Interviewer: The target is the small subunit of propanediol utilization dehydratase: MGKTATNKTLDEFTLENVLSDKVTAQDMRITPDTLRIQAAIARDAGRDRLAMNFERAAELTAVPDDRILEIYNALRPYRSTKEELMAIADDLENRYQAKICAAFVREAATLYVERKKLKGDD

The starting antibody Fv, numbered sequentially along each chain, is: VH: QVQLVQSGAEVKKPGASVKVSCKAFGYTFKKYDIHWVRQAPGQGLEWVGWIFPLNGDTNYAQKFQGRVTMTRDTSISTAYMELSRLRSDDTAVYYCAREGEFSLDDEYLAYWGQGTMVTVSS VL: DIQMTQSPSSVSASVGDRVTIACRASQSVYYHLNWYQQRPGKAPQLLIYAASKLQSGVPSRFSGSGSGTDFTLTINSLQPEDFATYYCQQTYSSGFTFGGGTKLEIK

Designer: Every structure here, and every rise, fall or lack of change in binding, is computed rather than measured.

Interviewer: Heavy N55 only grazes target E70, while heavy F102 rests against target L19, L69 and Y72. Does heavy N55R/F102Y favour binding or disfavour it?

Designer: Neither, the prediction suggests, so the starting design stays. The arginine lies against target E70, and the tyrosine keeps target L19 and Y72 but loses L69. The two swaps may offset each other, or each may matter little.

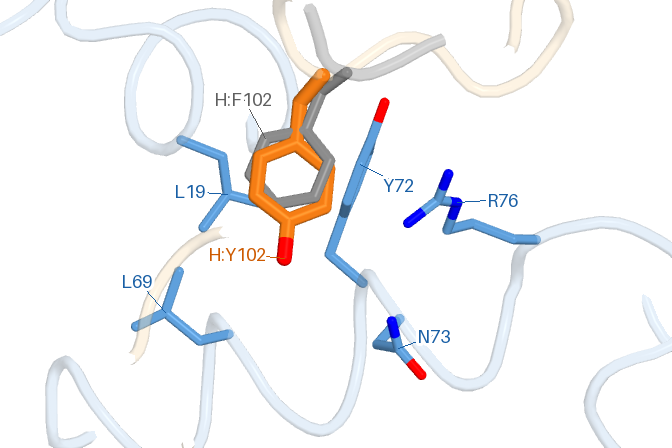
Heavy F102Y, with the old side chain gray, the new one orange, and target L19, L69, Y72, N73 and R76 blue. Each close-up shows one of several predicted models, with close polar atoms joined by dashes; the text counts only contacts that most of the models share.

Interviewer: Heavy S103 makes only glancing contact with target Y72 and R76. If I pair a swap there with that arginine, as heavy N55R/S103N, what happens to binding?

Designer: Predicted binding stays put, and neither swap is kept. The arginine now forms a salt bridge with target E70, and the asparagine's backbone hydrogen-bonds to target Y72. Polar groups must shed water to pair up, so these bonds may only repay that cost.

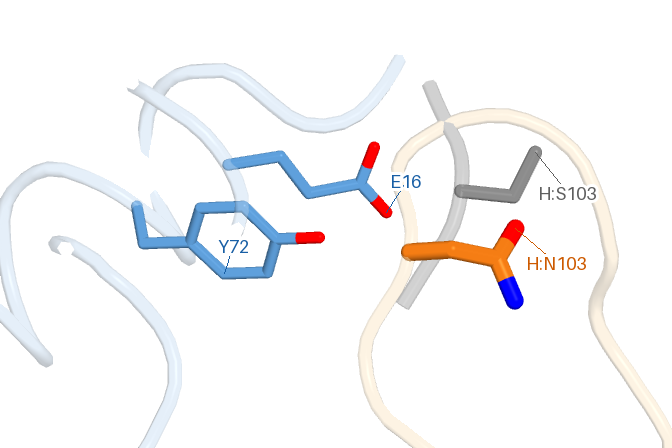
Heavy S103N beside target E16 and Y72.

Interviewer: Heavy F52, in CDR-H2, lies against target N73. Does the heavy F52M mutant bind more tightly than the starting design?

Designer: No, it is predicted to bind less tightly. The mutant cannot be placed reliably on the target, so its contacts are unknown. Methionine is hydrophobic but flexible, and may be a poor substitute for a flat, rigid ring.

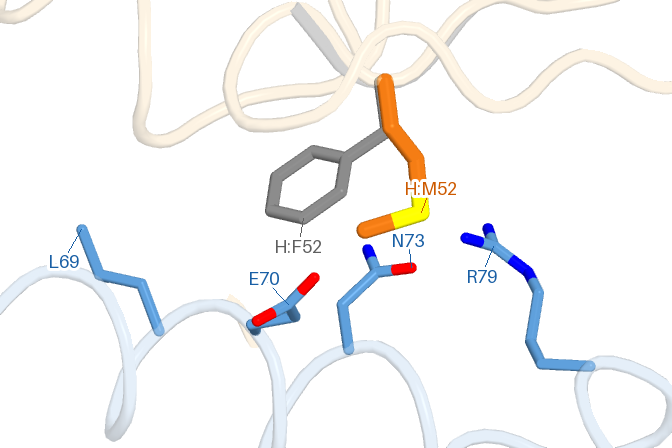
Heavy F52M, laid onto the earlier design's pose, with target L69, E70, N73 and R79.

Interviewer: Heavy F52Y/S103D adds a hydroxyl to that ring and puts an acid where the serine grazes target Y72 and R76. Should it be avoided?

Designer: Yes, computed binding drops, and the binding geometry is uncertain. The hydroxyl might crowd the interface, or the aspartate might sit badly in an already acidic CDR-H3. I can't separate the two effects.

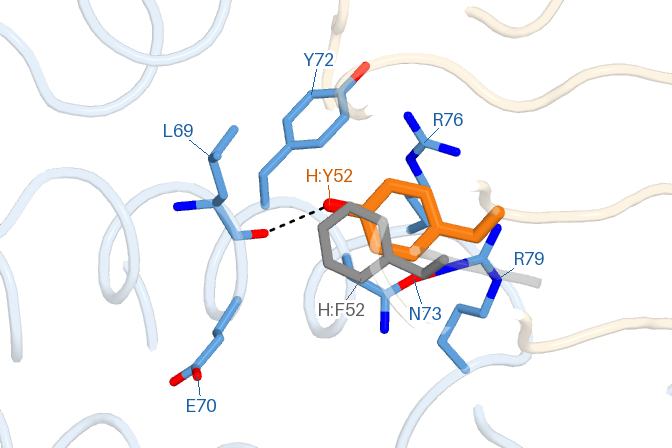
Heavy F52Y among target L69, E70, Y72, N73, R76 and R79.

Interviewer: Histidine would offer target N73 a different ring. Does heavy F52H, on its own, favour binding or disfavour it?

Designer: It disfavours it in the prediction, so the phenylalanine stays. No dependable arrangement emerges. Histidine is smaller and more polar, which suggests that being aromatic is not enough here.

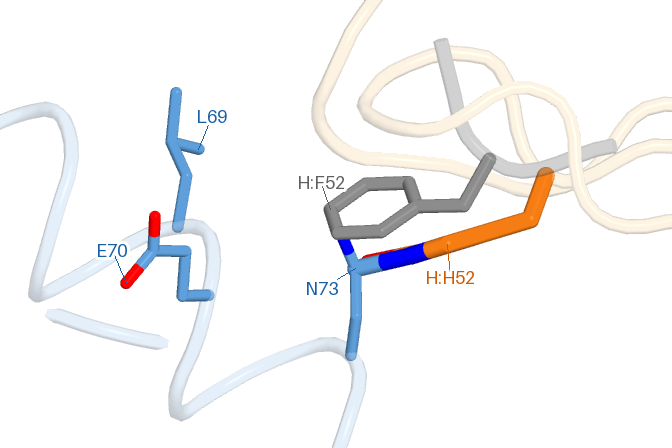
Heavy F52H with target L69, E70 and N73.

Interviewer: Suppose I introduce heavy N55F/F102M, replacing the asparagine near target E70 and the ring against target L19, L69 and Y72. What happens to binding?

Designer: It is expected to decrease, and the new contacts are unresolved. A phenyl ring may be a poor neighbour for the target's glutamate, or methionine may fit the hydrophobic patch less well. Either swap could be responsible.

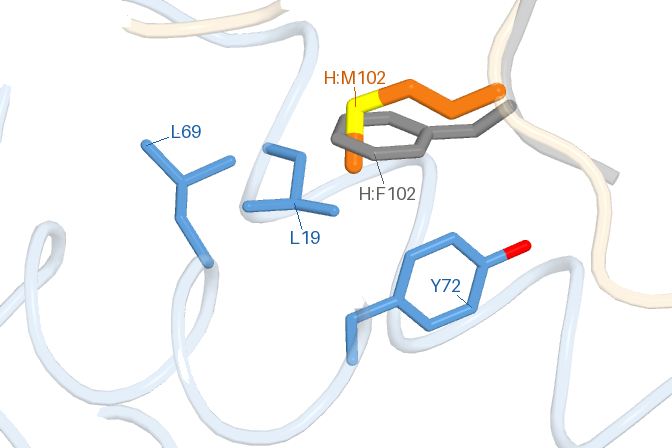
Heavy F102M, overlaid on the earlier design's pose, with target L19, L69 and Y72.

Interviewer: In CDR-H1, heavy K30 forms a salt bridge with target D66. Does the heavy K30R mutant bind more tightly than the starting design?

Designer: No, about as tightly by prediction, so the lysine stays. Arginine preserves the salt bridge and adds some packing against target D66. The positive charge they share is probably what counts.

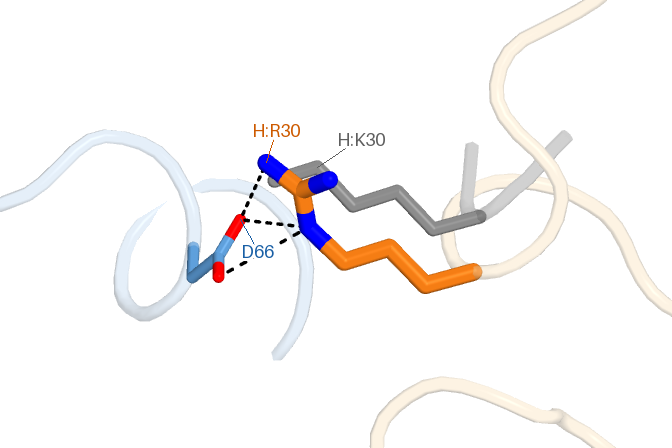
Heavy K30R next to target D66.

Interviewer: Heavy D57, in CDR-H2, has no consistent contact with the target. Should the charge reversal heavy D57R be avoided?

Designer: No, it boosts predicted binding, and this mutant becomes the best design so far. The arginine forms a salt bridge with target E84 and a hydrogen bond to the backbone of target R79. Its length and charge seem to recruit partners that aspartate cannot. It also comes close to the positive target K119, but the new bonds apparently outweigh that repulsion.

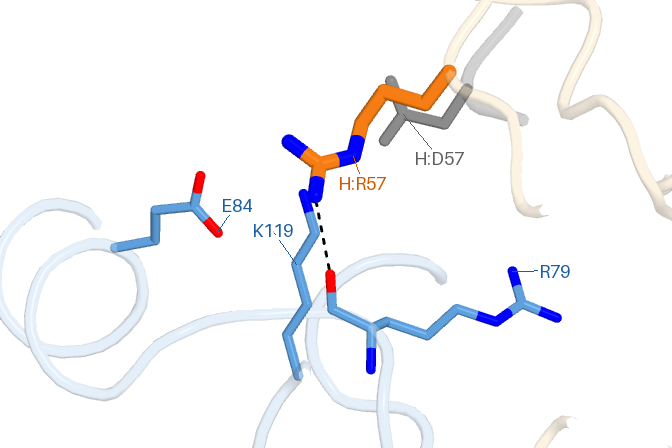
Heavy D57R with target R79, E84 and K119.

Interviewer: With heavy R57 carried forward, consider the ring against target N73 again. Does heavy F52N favour binding or disfavour it?

Designer: It strongly disfavours it in the calculation, and there is no trustworthy placement to inspect. Asparagine could in principle hydrogen-bond to another asparagine, but the broad nonpolar face of phenylalanine appears much more useful.

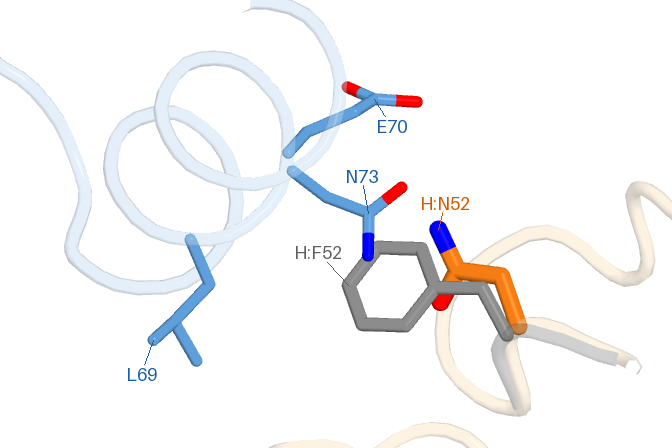
Heavy F52N, laid onto the earlier design's pose, near target L69, E70 and N73.

Interviewer: Say I introduce heavy K30T, replacing the lysine that pairs with target D66. What happens to binding?

Designer: Modelled binding decreases. Threonine, short and uncharged, makes no lasting contact with the target. Since lysine and arginine both reach target D66 and fare alike, the missing salt bridge is the likely cause.

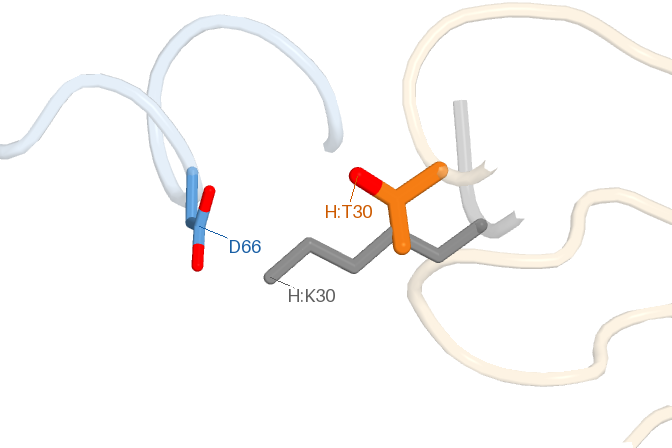
Heavy K30T and target D66.

Interviewer: Heavy L104, in CDR-H3, now leans on target Y72 and L75, and its backbone hydrogen-bonds to target E16 and Y72. Heavy F52H/L104E changes it along with the ring at target N73. Should that pair be avoided?

Designer: Yes, predicted binding drops steeply, leaving no reliable picture of the complex. The histidine is already unfavourable alone in the starting design. The glutamate may add a penalty by bringing negative charge near target E16, but its share is uncertain.

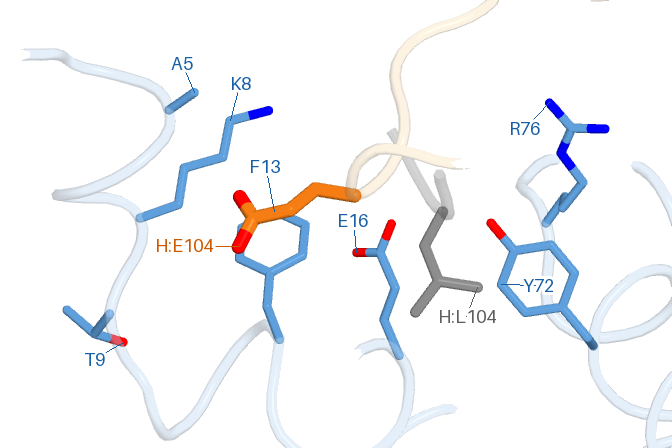
Heavy L104E, overlaid on the earlier design's pose, with target residues including F13, E16, Y72 and R76.

Interviewer: Heavy L54, in CDR-H2, nestles against D66, L69 and E70 on a target helix. Does heavy L54G favour binding or disfavour it?

Designer: It disfavours it by a large predicted margin, and how the mutant would sit is unclear. Glycine removes a side chain that covers the target's leucine and its acidic neighbours, and it may loosen the loop too.

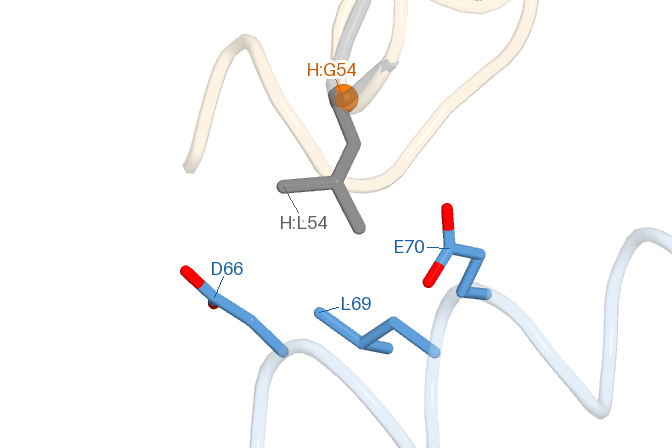
Heavy L54G, laid onto the earlier design's pose, beside target D66, L69 and E70.

Interviewer: Heavy L104G makes the same swap at the leucine touching target Y72 and L75. Does it favour binding or disfavour it?

Designer: It favours it, according to the prediction, and joins heavy D57R in the best design so far. The leucine's packing goes, but the backbone hydrogen bonds to target E16 and Y72 remain. Nearby, heavy D105 gains contact with target P77, while heavy S103 loses a backbone bond to target Y72. This position seems to work through its backbone, and glycine may let the loop settle more comfortably.

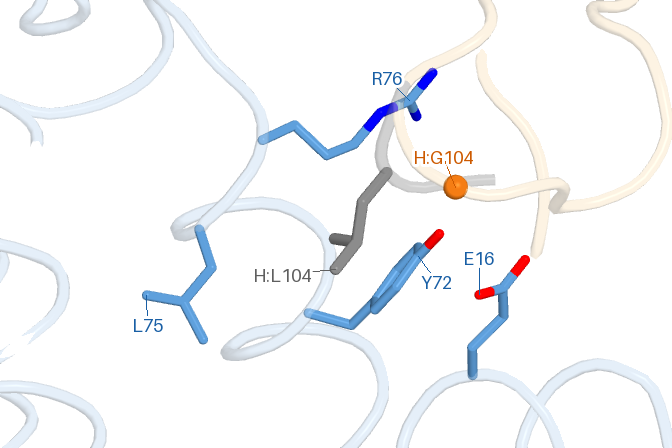
Heavy L104G with target E16, Y72, L75 and R76.

Interviewer: In that design, heavy F102 touches target L19, S20 and Y72. Heavy E107 lies against target R76 and forms salt bridges with both R76 and R79. What happens if I introduce heavy F102L/E107I?

Designer: Computed binding decreases sharply. The leucine still meets target L19 and Y72, but the isoleucine loses both salt bridges and hardly reaches target R76. Heavy S103, heavy G104 and light S94 each lose a backbone bond. Gains elsewhere, including a bridge from heavy E99 to target R79, do not compensate. I suspect the lost acid, though this pair alone can't establish that.

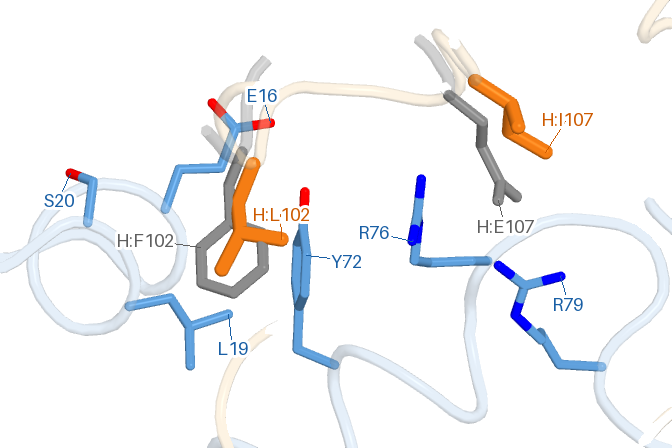
Heavy F102L/E107I with target E16, L19, S20, Y72, R76 and R79.

Interviewer: Heavy E107W changes only the glutamate paired with those two arginines. Does this mutant bind more tightly than the best design so far?

Designer: No, less tightly, as modelled. Tryptophan covers target R76 and P77 but cannot form salt bridges. Heavy F52 also loses contact with target E70, and heavy G104 its bond to target Y72. Extra packing apparently does not replace charge pairing here.

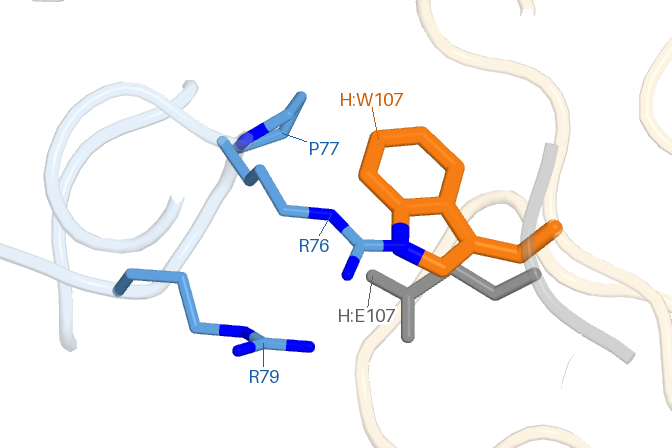
Heavy E107W beside target R76, P77 and R79.

Interviewer: Light Y92, in CDR-L3, now only brushes target Y78, and heavy F102 still meets target L19, S20 and Y72. Should heavy F102L/light Y92G be avoided?

Designer: No, it boosts computed binding, and both swaps enter the best design so far. The leucine rests on target L19 and bonds to target Y72 through its backbone. The glycine scarcely meets target Y78, but light S94 now settles against it. Some contacts go: heavy S103's backbone bond to target E16, and the packing of heavy D105 on target P77 and heavy E107 on target R76.

Less bulk may help the loops fit, though neither swap can take the credit alone. Because heavy F102L is tolerated here, heavy E107I looks the likelier culprit in the earlier pair.

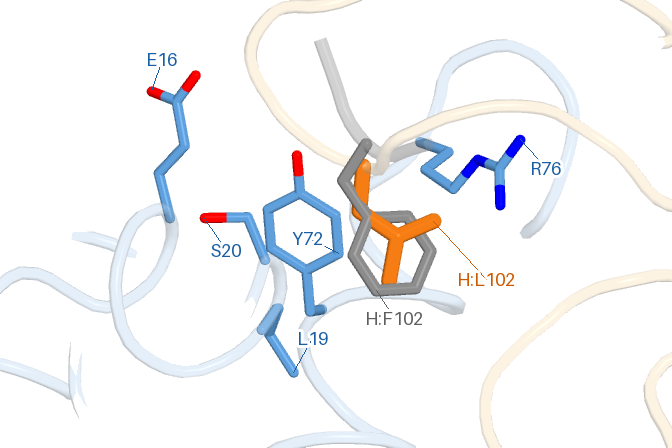
Heavy F102L among target E16, L19, S20, Y72 and R76.

Interviewer: Heavy K30 lies against target D66 in a salt bridge, and heavy E99, in CDR-H3, forms another with target R76. Does heavy K30H/E99Y favour binding or disfavour it?

Designer: It is predicted to disfavour it heavily, so neither swap is kept. Histidine just skims target D66 and L69, while tyrosine touches target R76 without balancing its charge. Heavy D33 also loses its bridge to target R76, and heavy G104 its bond to target E16. Breaking charge pairs at two sites probably explains the fall, in unknown proportions.

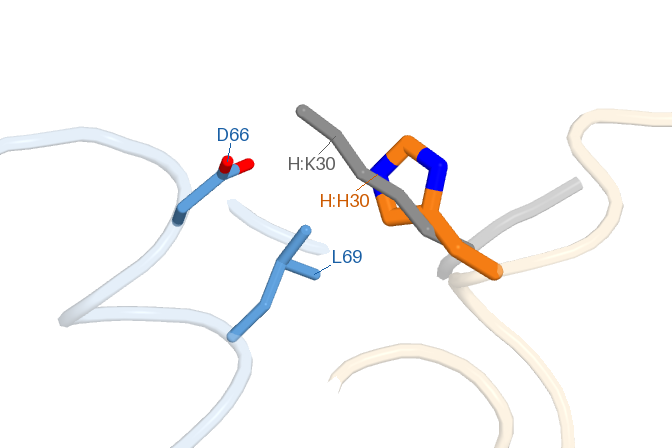
Heavy K30H near target D66 and L69.

Interviewer: Which design comes out best overall?

Designer: The one carrying heavy D57R/F102L/L104G and light Y92G. It is predicted to bind far better than the start, and its interface is modelled with confidence. Its sequence is: VH: QVQLVQSGAEVKKPGASVKVSCKAFGYTFKKYDIHWVRQAPGQGLEWVGWIFPLNGRTNYAQKFQGRVTMTRDTSISTAYMELSRLRSDDTAVYYCAREGELSGDDEYLAYWGQGTMVTVSS VL: DIQMTQSPSSVSASVGDRVTIACRASQSVYYHLNWYQQRPGKAPQLLIYAASKLQSGVPSRFSGSGSGTDFTLTINSLQPEDFATYYCQQTGSSGFTFGGGTKLEIK

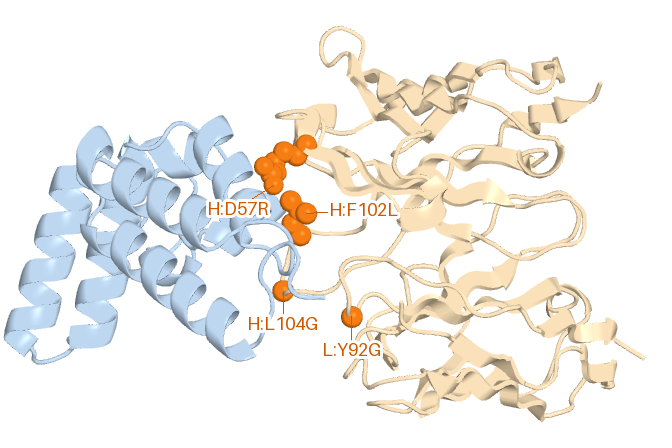
The whole final complex, with the target pale blue, the binder pale orange and the side chains that differ from the start as orange spheres.

Interviewer: So what does this target want from a binder?

Designer: The predictions favour matched charges, supplied by the heavy chain. Target R76 and R79 want acids: heavy D33 and E107 pair with both, and heavy E99 with the first. Target D66 suits lysine or arginine at heavy position 30, and target E84 suits arginine at heavy position 57. Heavy K31 also pairs with target D21, and heavy W50 lies against target R79, though no mutant probes either.

They also favour hydrophobic cover for the target's helical stretch from D66 to N73, with phenylalanine at heavy 52 and leucine at heavy 54. Around target E16, L19, Y72 and Y78, smaller residues and backbone bonds do well: glycine at heavy 104, and leucine at heavy 102 together with glycine at light 92. Light S94 completes the interface at target Y78 and D122.

The predictions argue against replacing heavy F52, stripping the side chain from heavy L54, or trading the salt-bridging residues for uncharged ones. An added contact is not enough reason to keep a swap either, as the mutants with arginine at heavy 55 gain contact with target E70 yet show no predicted benefit.